# Editing a minibinder against a Solitalea DinB-like protein

The target is a DinB-like domain-containing protein from Solitalea.

Target sequence: MEILEINTALVEQFEQTFDAFAKQLNRFDSNNIDKQPAFGGWSAGEVAEHIIKATKGVPDESTKEPDRPYDQHVEAVKILFQDFATKLNAPAFVLPEKKKHDLSALLKDLNRNKNLHIEIIQTKDLKQVCLGYEFPRFGFFTRYEWLMFALYHVQRHTHQLKEIYESI

Starting minibinder: MSEEQEEREEELLRAMIMMEPGSEEKIIELLEYLIKNKVISKEKAEKFIQFAKFILDNEELAERMKEILEKVLKE

Structure prediction before any mutation:
């Protein structure tokens, strides 16, 4: 697949993925966005805050030419998110957050992070290895691999928002 | 590295990323197990902590993981 076609497809995936998350988040309101679900864990506001913090960019302060396929770790990252639901157990204890979240502010920050990633896709060499931080177990990821991680991460938490909404 | 050890590290990573009910306790137990049994080195444990702090931007989790690493290394 040509580089232009890969980047165009990835832009579409980021738009779809972030918009789907925002759609699920927008089902909440000021009365329930901070409500902890009966099964414990994060509120919808806390999930959104987590995603916003985890999608601020890629650790590409310095980069290098790859000495391996640029997408070598994508399948392993995808599988990491696919197995999660079958291994979850409800905890006896979850520490509550006392944060208040504003739905409008969260949606604005999500849209900003979406546009940041689209800018990276359209302006940076996605095959470069990012040397800022390692992904544990796998080592240094390319920009492409970090982007795919962000994509799967948002998709998994979109599912979590659906579960939270159905339980409140 | 054994398959069981890889599964434990993967389980730790999934728990950190998702932070579902019970994840914090599970993360602490797994990290303590992995360090005590020398399944992961101090250096590798620090990479998990850096991931929590800088990639996930989760300072509270990173601080809790640092405390466990320090505790186990003193024993």
């Amino acid at each position: 697949m040509e580089i232009l076609e890969i980047n165009t497809a990835l832009v579409e995936q980021f738009e779809q993925t972030f918009d789907a998350f925002a759609k699920q988040l927008n089902r909440f309101d000021s009365n329930n966005i901070d409500k902890q679900p009966a099964f414990g864990g994060w509120s919808a506001g806390e999930v959104a805050e987590h995603i916003i913090k985890a999608t601020k960019g890629v650790p590409d302060e310095s980069t290098k030419e790859p000495d391996r396929p640029y997408d070598q770790h994508v399948e392993a990252v995808k599988i990491l998110f696919q197995d999660f639901a079958t291994k979850l157990n409800a905890p006896a204890f979850v520490l509550p957050e006392k944060k208040k979240h504003d739905l409008s502010a969260l949606l604005k920050d999500l849209n900003r992070n979406k546009n940041l990633h689209i800018e990276i896709i359209q302006t940076k060499d996605l095959k470069q290895v990012c040397l800022g931080y390692e992904f544990p177990r796998f080592g240094f990821f390319t920009r492409y691999e970090w982007l795919m991680f962000a994509l799967y991460h948002v998709q998994r938490h979109t599912h979590q928002l659906k579960e939270i909404y159905e339980s409140i | 590295m054994s398959e069981e050890q890889e599964e434990r590290e993967e389980e730790l990573l999934r728990a950190m990323i998702m932070m579902e009910p019970g994840s914090e306790e599970k993360i602490i137990e797994l990290l303590e197990y992995l360090i005590k049994n020398k399944v992961i080195s101090k250096e590798k444990a620090e990479k998990f902590i850096q991931f929590a702090k800088f990639i996930l931007d989760n300072e509270e989790l990173a601080e809790r993981m640092k405390e466990i690493l320090e505790k186990v290394l003193k024993e």

All structures here are computed, and the effect of each edit is inferred from those predictions rather than measured.

## E10→D + E20→G

What happens when two binder glutamates become aspartate and glycine?

The mutant is predicted to stabilize the complex and becomes the template, the design on which further edits are made. In helix 1, D10 keeps the old contact with target L80 and adds a salt bridge to target R137, as does binder E6. In the following loop, G20 gives up contact with target F84 and a salt bridge to R156. The new charge pairs may outweigh that loss, though neither edit is tested alone.

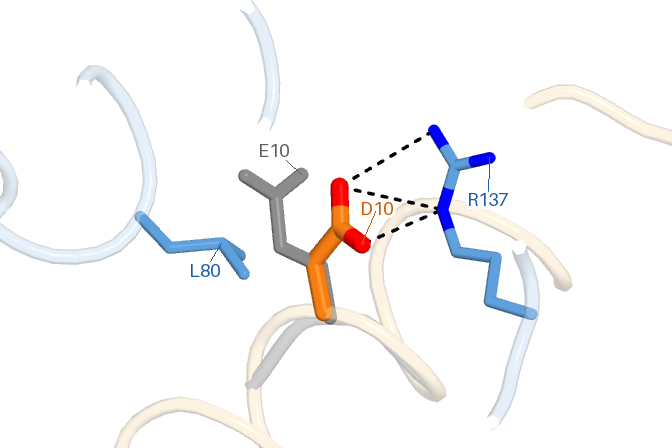
E10→D beside target L80 and R137, with the old side chain gray, the new one orange and the target's residues blue. Throughout, dashed lines are the polar contacts of just the one model drawn; the discussion ignores those that don't recur across predictions.

## D10→E + R14→I + M19→E

How do glutamates at 10 and 19 fare with isoleucine at 14?

They are predicted to destabilize the complex greatly. E10 still pairs with target R137 but leaves L80. I14 meets target F84 and P136, but cannot make arginine's hydrogen bond to the L80 backbone. E19 trades target W42 for L88 and a salt bridge to R156. The binder shifts and its L13 also leaves L80, suggesting that new salt bridges do not make up for a displaced helix.

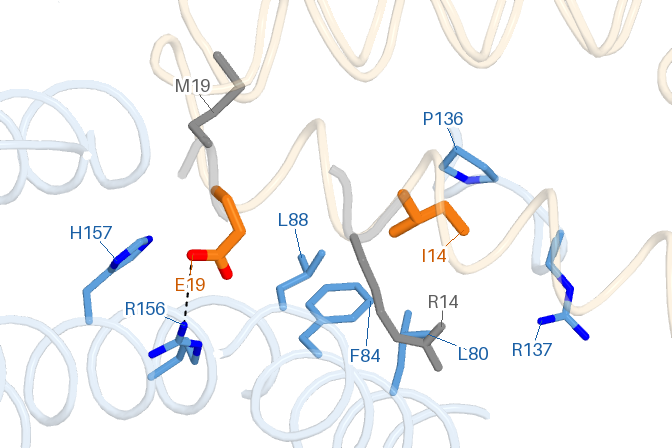
R14→I and M19→E with target L80, F84, L88, P136 and R156, the old binder overlaid on the new pose.

## S23→W + K26→L

What do two hydrophobic side chains do in helix 2?

Predicted stability falls. W23 reaches target L88, where serine had no lasting contact, and L26 touches L88 just as lysine did. Binder M19 and P21 also gain contacts with target H50 and W42, respectively. These added contacts do not explain the decline.

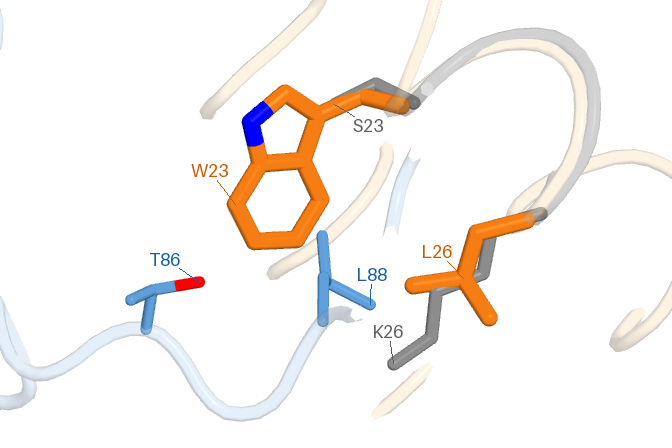
K26→L and S23→W near target T86 and L88.

## M19→N + K26→R

How does the binder respond to asparagine in its first loop and arginine in helix 2?

The model predicts a much less stable complex. N19 only grazes target W42, which methionine lay against, and R26 lets go of target L88. The binder moves, losing both the L13 contact and the R14 hydrogen bond with target L80. That loosening of helix 1 may contribute.

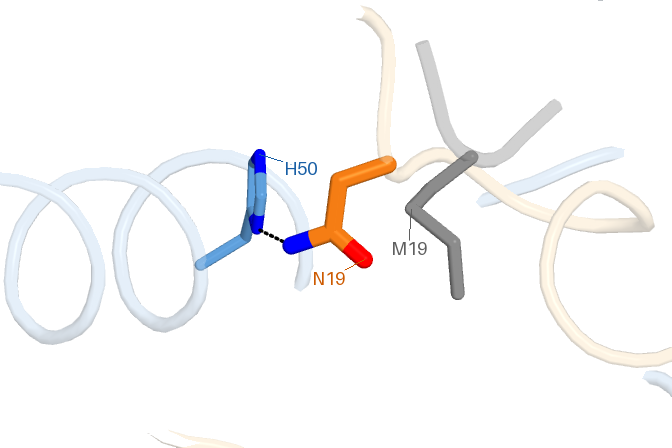
M19→N near target H50, with the old binder overlaid on the new pose.

## M16→I + M19→G

What follows from replacing the methionines at 16 and 19?

This pair is predicted to stabilize the complex, and the mutant becomes the template. I16, like methionine, only brushes target H50, while G19 nearly loses target W42. The binder shifts: I17 gains target F84 and F135, and R14 reaches K87, while E6 leaves R137 and D10 leaves L80. A more flexible loop may let I17 settle among the aromatic rings. The W42 contact at position 19 appears dispensable.

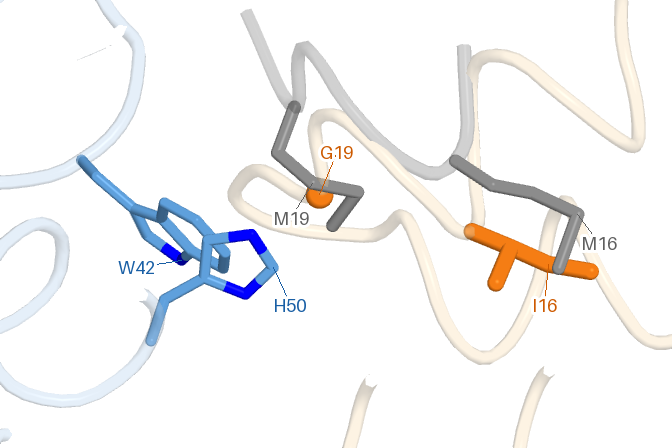
M19→G and M16→I with target W42 and H50.

## D10→E + L56→F

What is the effect of larger side chains at 10 and 56?

Destabilization is predicted. D10 formed a salt bridge with target R137, whereas the longer E10 lies near target D83, a like charge. At the end of helix 3, F56 skims target H50 and K53 as leucine did. The charge mismatch is the more visible cause, though F56 may share the cost.

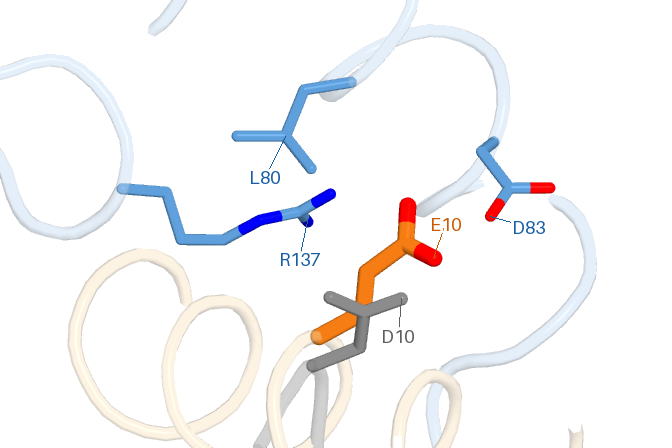
D10→E among target L80, D83 and R137.

## R14→Y + G19→V + Q50→R

What comes of tyrosine at 14, valine at 19 and arginine at 50?

The complex is predicted to be strongly destabilized. In the template, R14 lies against target F84 and K87, G19 grazes W42, and Q50 touches Y133. The mutant cannot be placed reliably, so its contacts are unknown. Branched valine could restrict the loop, but that is conjecture.

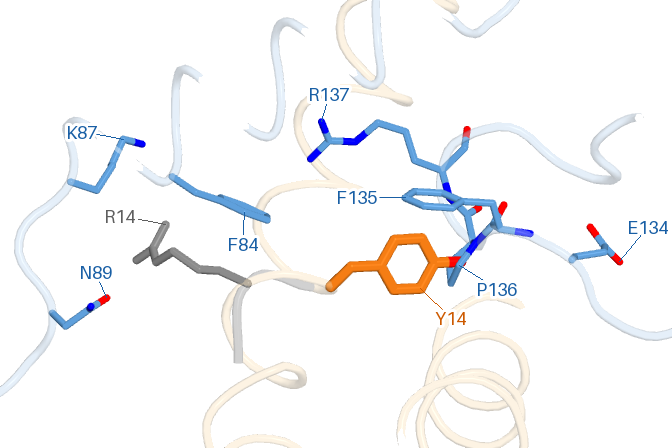
R14→Y near target F84, K87 and F135, with the mutant overlaid on the template's pose.

## R14→L + K53→I + D57→F

How does the binder do with three charged residues made hydrophobic?

The edits are predicted to destabilize the complex. L14 keeps target F84 and K87, adds L88 and removes a like-charge pairing with K87. I53 stays marginal to target Y133. F57 touches target K53 and K56 but loses aspartate's salt bridge to K56, and binder P21 leaves target V94. These losses may outweigh the gains, which include a salt bridge from binder D10 to K87.

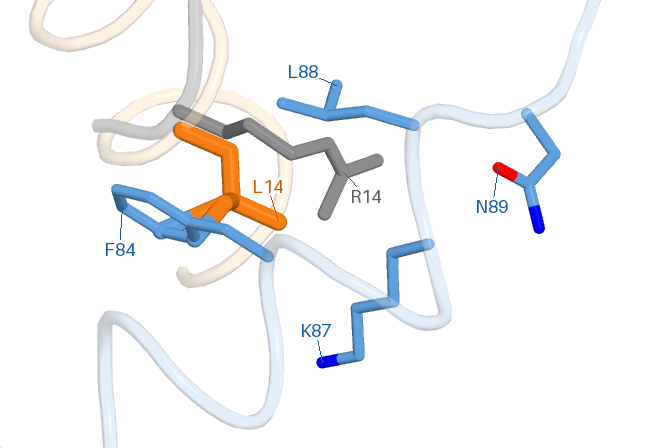
R14→L beside target F84, K87, L88 and N89.

## D10→H + G20→F + K47→Y

What if rings go in at 10, 20 and 47?

Predicted stability drops sharply, and the binder has no dependable placement. The edits remove the charges that paired D10 with target R137 and K47 with target E134. They also put bulk at a loop glycine beside target W42. Any of these could matter.

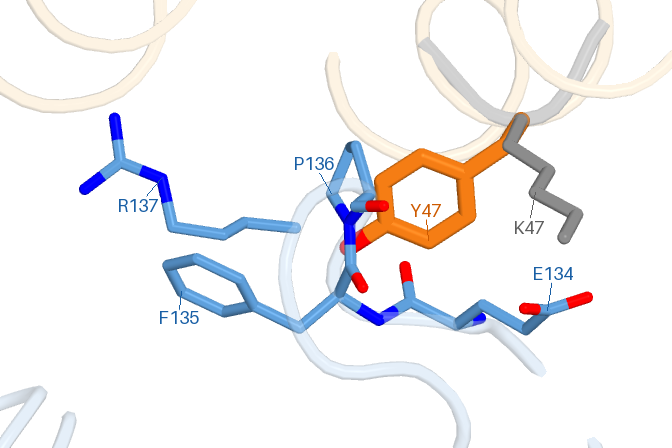
K47→Y near target E134, F135, P136 and R137, with the mutant overlaid on the template's pose.

## F48→Y + Q50→G + K53→F

Where do tyrosine, glycine and phenylalanine in helix 3 lead?

They lead to a complex predicted to be more stable, and this mutant is now the template. Y48 rests on target P136 as phenylalanine did, preserving a favorable pairing of an aromatic ring with proline. G50 largely withdraws from target Y133, and F53 touches it as faintly as lysine did. The contacts leave the gain unexplained, and no single edit can be credited.

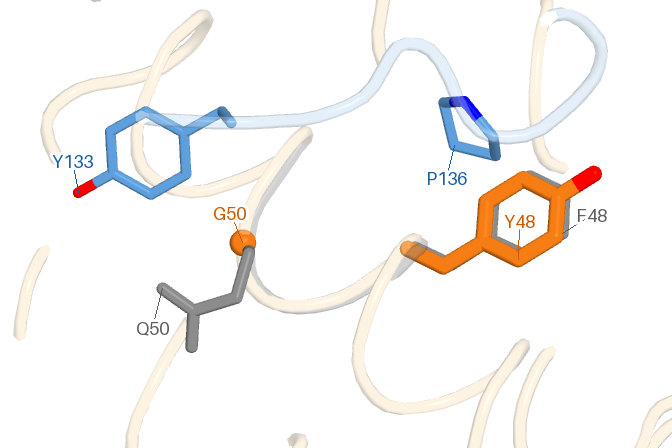
F48→Y and Q50→G with target Y133 and P136.

## R14→K + G20→R + F53→P

How are lysine at 14, arginine at 20 and proline at 53 received?

A large destabilization is predicted, with the binder's position left uncertain. Before the edits, R14 touched target F84, while G20 and F53 only brushed target W42 and Y133, respectively. Proline lacks the backbone NH that a helix needs and could disrupt helix 3, though the other edits may also contribute.

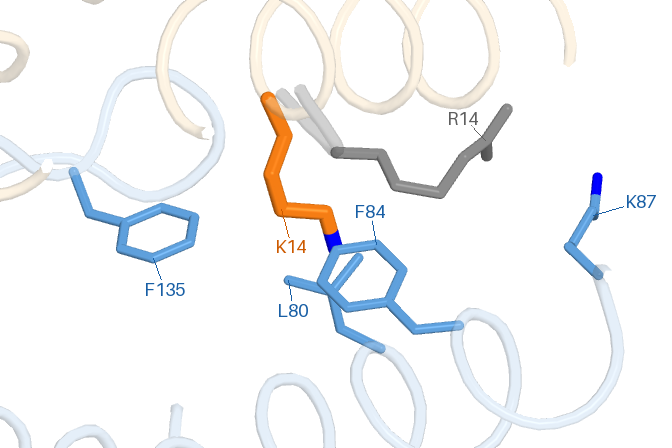
R14→K near target L80, F84, K87 and F135, with the mutant overlaid on the template's pose.

## M18→G + F51→M + F53→K

What happens with glycine at 18, methionine at 51 and lysine back at 53?

The mutant is predicted to destabilize the complex. M18, at the end of helix 1, lay against target F84, R156 and H157, whereas glycine makes only glancing contacts. M51 keeps target F135 and P136 but loses W146. Binder K53 gains contact with target Y133, apparently too little to offset the thinner hydrophobic packing.

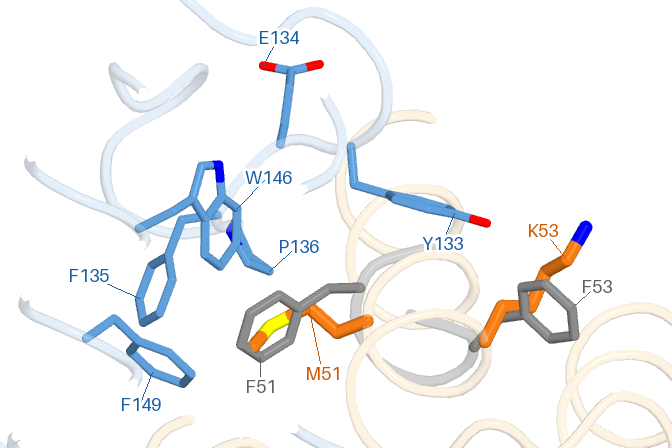
F51→M and F53→K with target Y133, F135, P136, W146 and F149.

## M18→W + F51→W + F53→I

What about tryptophans at 18 and 51, with isoleucine at 53?

The predicted complex is far less stable, and no trustworthy pose emerges. M18 already fitted against target F84, R156 and H157, and F51 against F135, P136 and W146, while F53 was peripheral. Tryptophan may be too bulky for either occupied site.

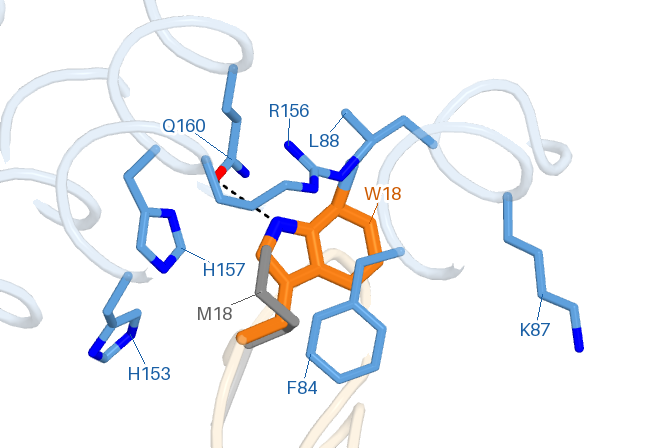
M18→W near target F84, H153, R156 and H157.

## R14→K + K44→R + F51→M

How does exchanging lysine and arginine at 14 and 44 combine with methionine at 51?

The combination is predicted to destabilize the complex severely. K14 keeps target F84, adds L88 and hydrogen bonds to the K87 backbone. R44 reaches target R137, where lysine only skimmed P136. M51 again loses target W146, and binder I17 loses F135. Weaker packing on these rings is a plausible cause, perhaps compounded by bringing two arginines together.

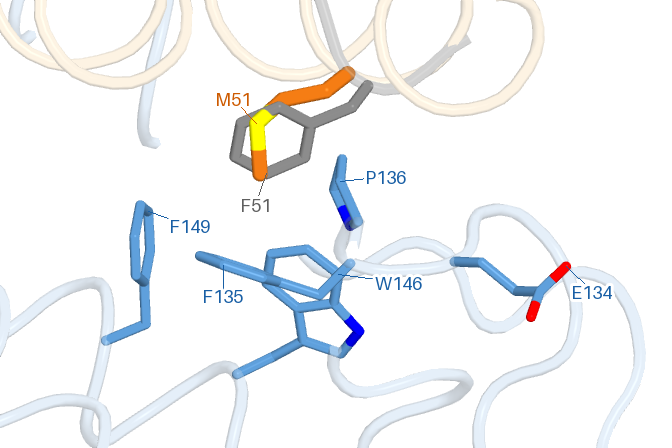
F51→M among target E134, F135, P136, W146 and F149.

## R14→Q + F51→D

What results from glutamine at 14 and aspartate at 51?

Heavy destabilization is predicted. Q14 retains target F84 without the like charge beside K87. D51 hydrogen bonds to target Y133 and keeps P136, but abandons F135 and W146. Despite gaining other contacts, binder L13 leaves target L80 and F135, and binder I17 loses its backbone hydrogen bond to H50. A carboxylate probably suits this hydrophobic patch poorly.

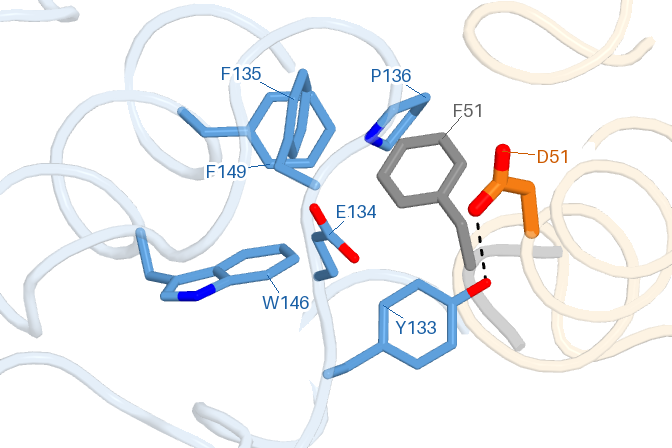
F51→D with target Y133, F135, P136, W146 and F149.

## Y48→R + F54→K

What if two aromatic residues in helix 3 become positively charged?

The complex is predicted to lose much of its stability, and the binder cannot be positioned with confidence. Y48 covered target P136, while F54 nestled among target V58, P59, Y133 and W146. Flexible, charged side chains are probably poor substitutes on these largely nonpolar surfaces.

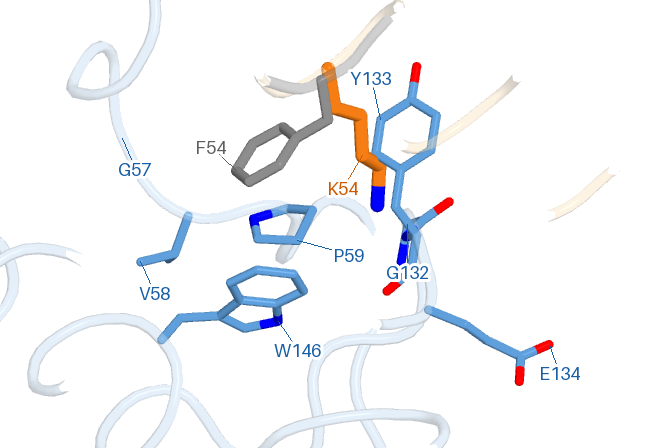
F54→K near target V58, P59, Y133 and W146, with the mutant overlaid on the template's pose.

## I55→A + L56→I

How do alanine and isoleucine fare at the end of helix 3?

They are predicted to destabilize the complex. I55 reached target F149, whereas the smaller A55 meets Y133 and W146. I56 remains only loosely in touch with the target, around H50. Helix 1 gains some contacts, but binder I17 loses target F135 and binder F54 loses V58 and P59. Shrinking residue 55 may thus unsettle the packing around it.

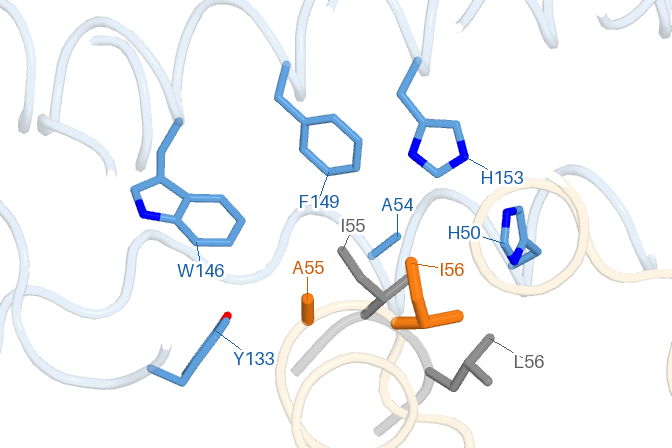
I55→A and L56→I with target H50, Y133, W146, F149 and H153.

## What the target wants from a binder

The best design carries E10→D + M16→I + M19→G + E20→G + F48→Y + Q50→G + K53→F and is predicted to form a far more stable complex than the starting binder, with a confidently modelled interface.

Final minibinder: MSEEQEEREDELLRAIIMGGPGSEEKIIELLEYLIKNKVISKEKAEKYIGFAFFILDNEELAERMKEILEKVLKE

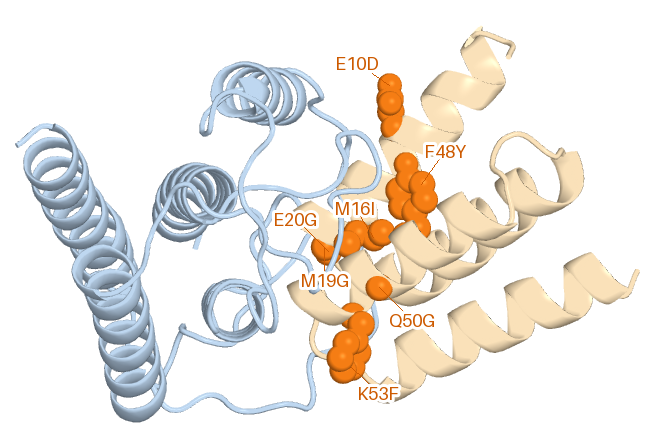
The final complex, with the target pale blue, the binder pale orange and side chains that differ from the start as orange spheres.

The predictions favor a hydrophobic center supplied by two helices, although edits always came in groups, so individual preferences are inferences. From helix 1, L13 meets target L80 and F135, and M18 meets F84, R156 and H157. I17 sits among target F81, F84, F135 and F149, with its backbone hydrogen bonded to H50 and H153. L13 and I17 were never edited, so their case rests on contacts alone.

From helix 3, the predictions favor an aromatic ring at 48 against target P136, phenylalanine at 51 against F135, P136 and W146, phenylalanine at 54 against V58, P59, Y133 and W146, and isoleucine at 55 against F149.

Around this center they favor complementary charges: binder D10 with target R137, K47 with E134, and D57 with K56. They also favor glycines at 19 and 20, ahead of the P21 contact with target G41 and W42. Binder R14 is worth keeping against target F84 despite nearby K87, since every mutant replacing it fared worse.

The predictions argue against charges at 48, 51 or 54, much larger or smaller side chains at 18 and 51, alanine at 55, proline within helix 3, and added hydrophobic bulk in helix 2.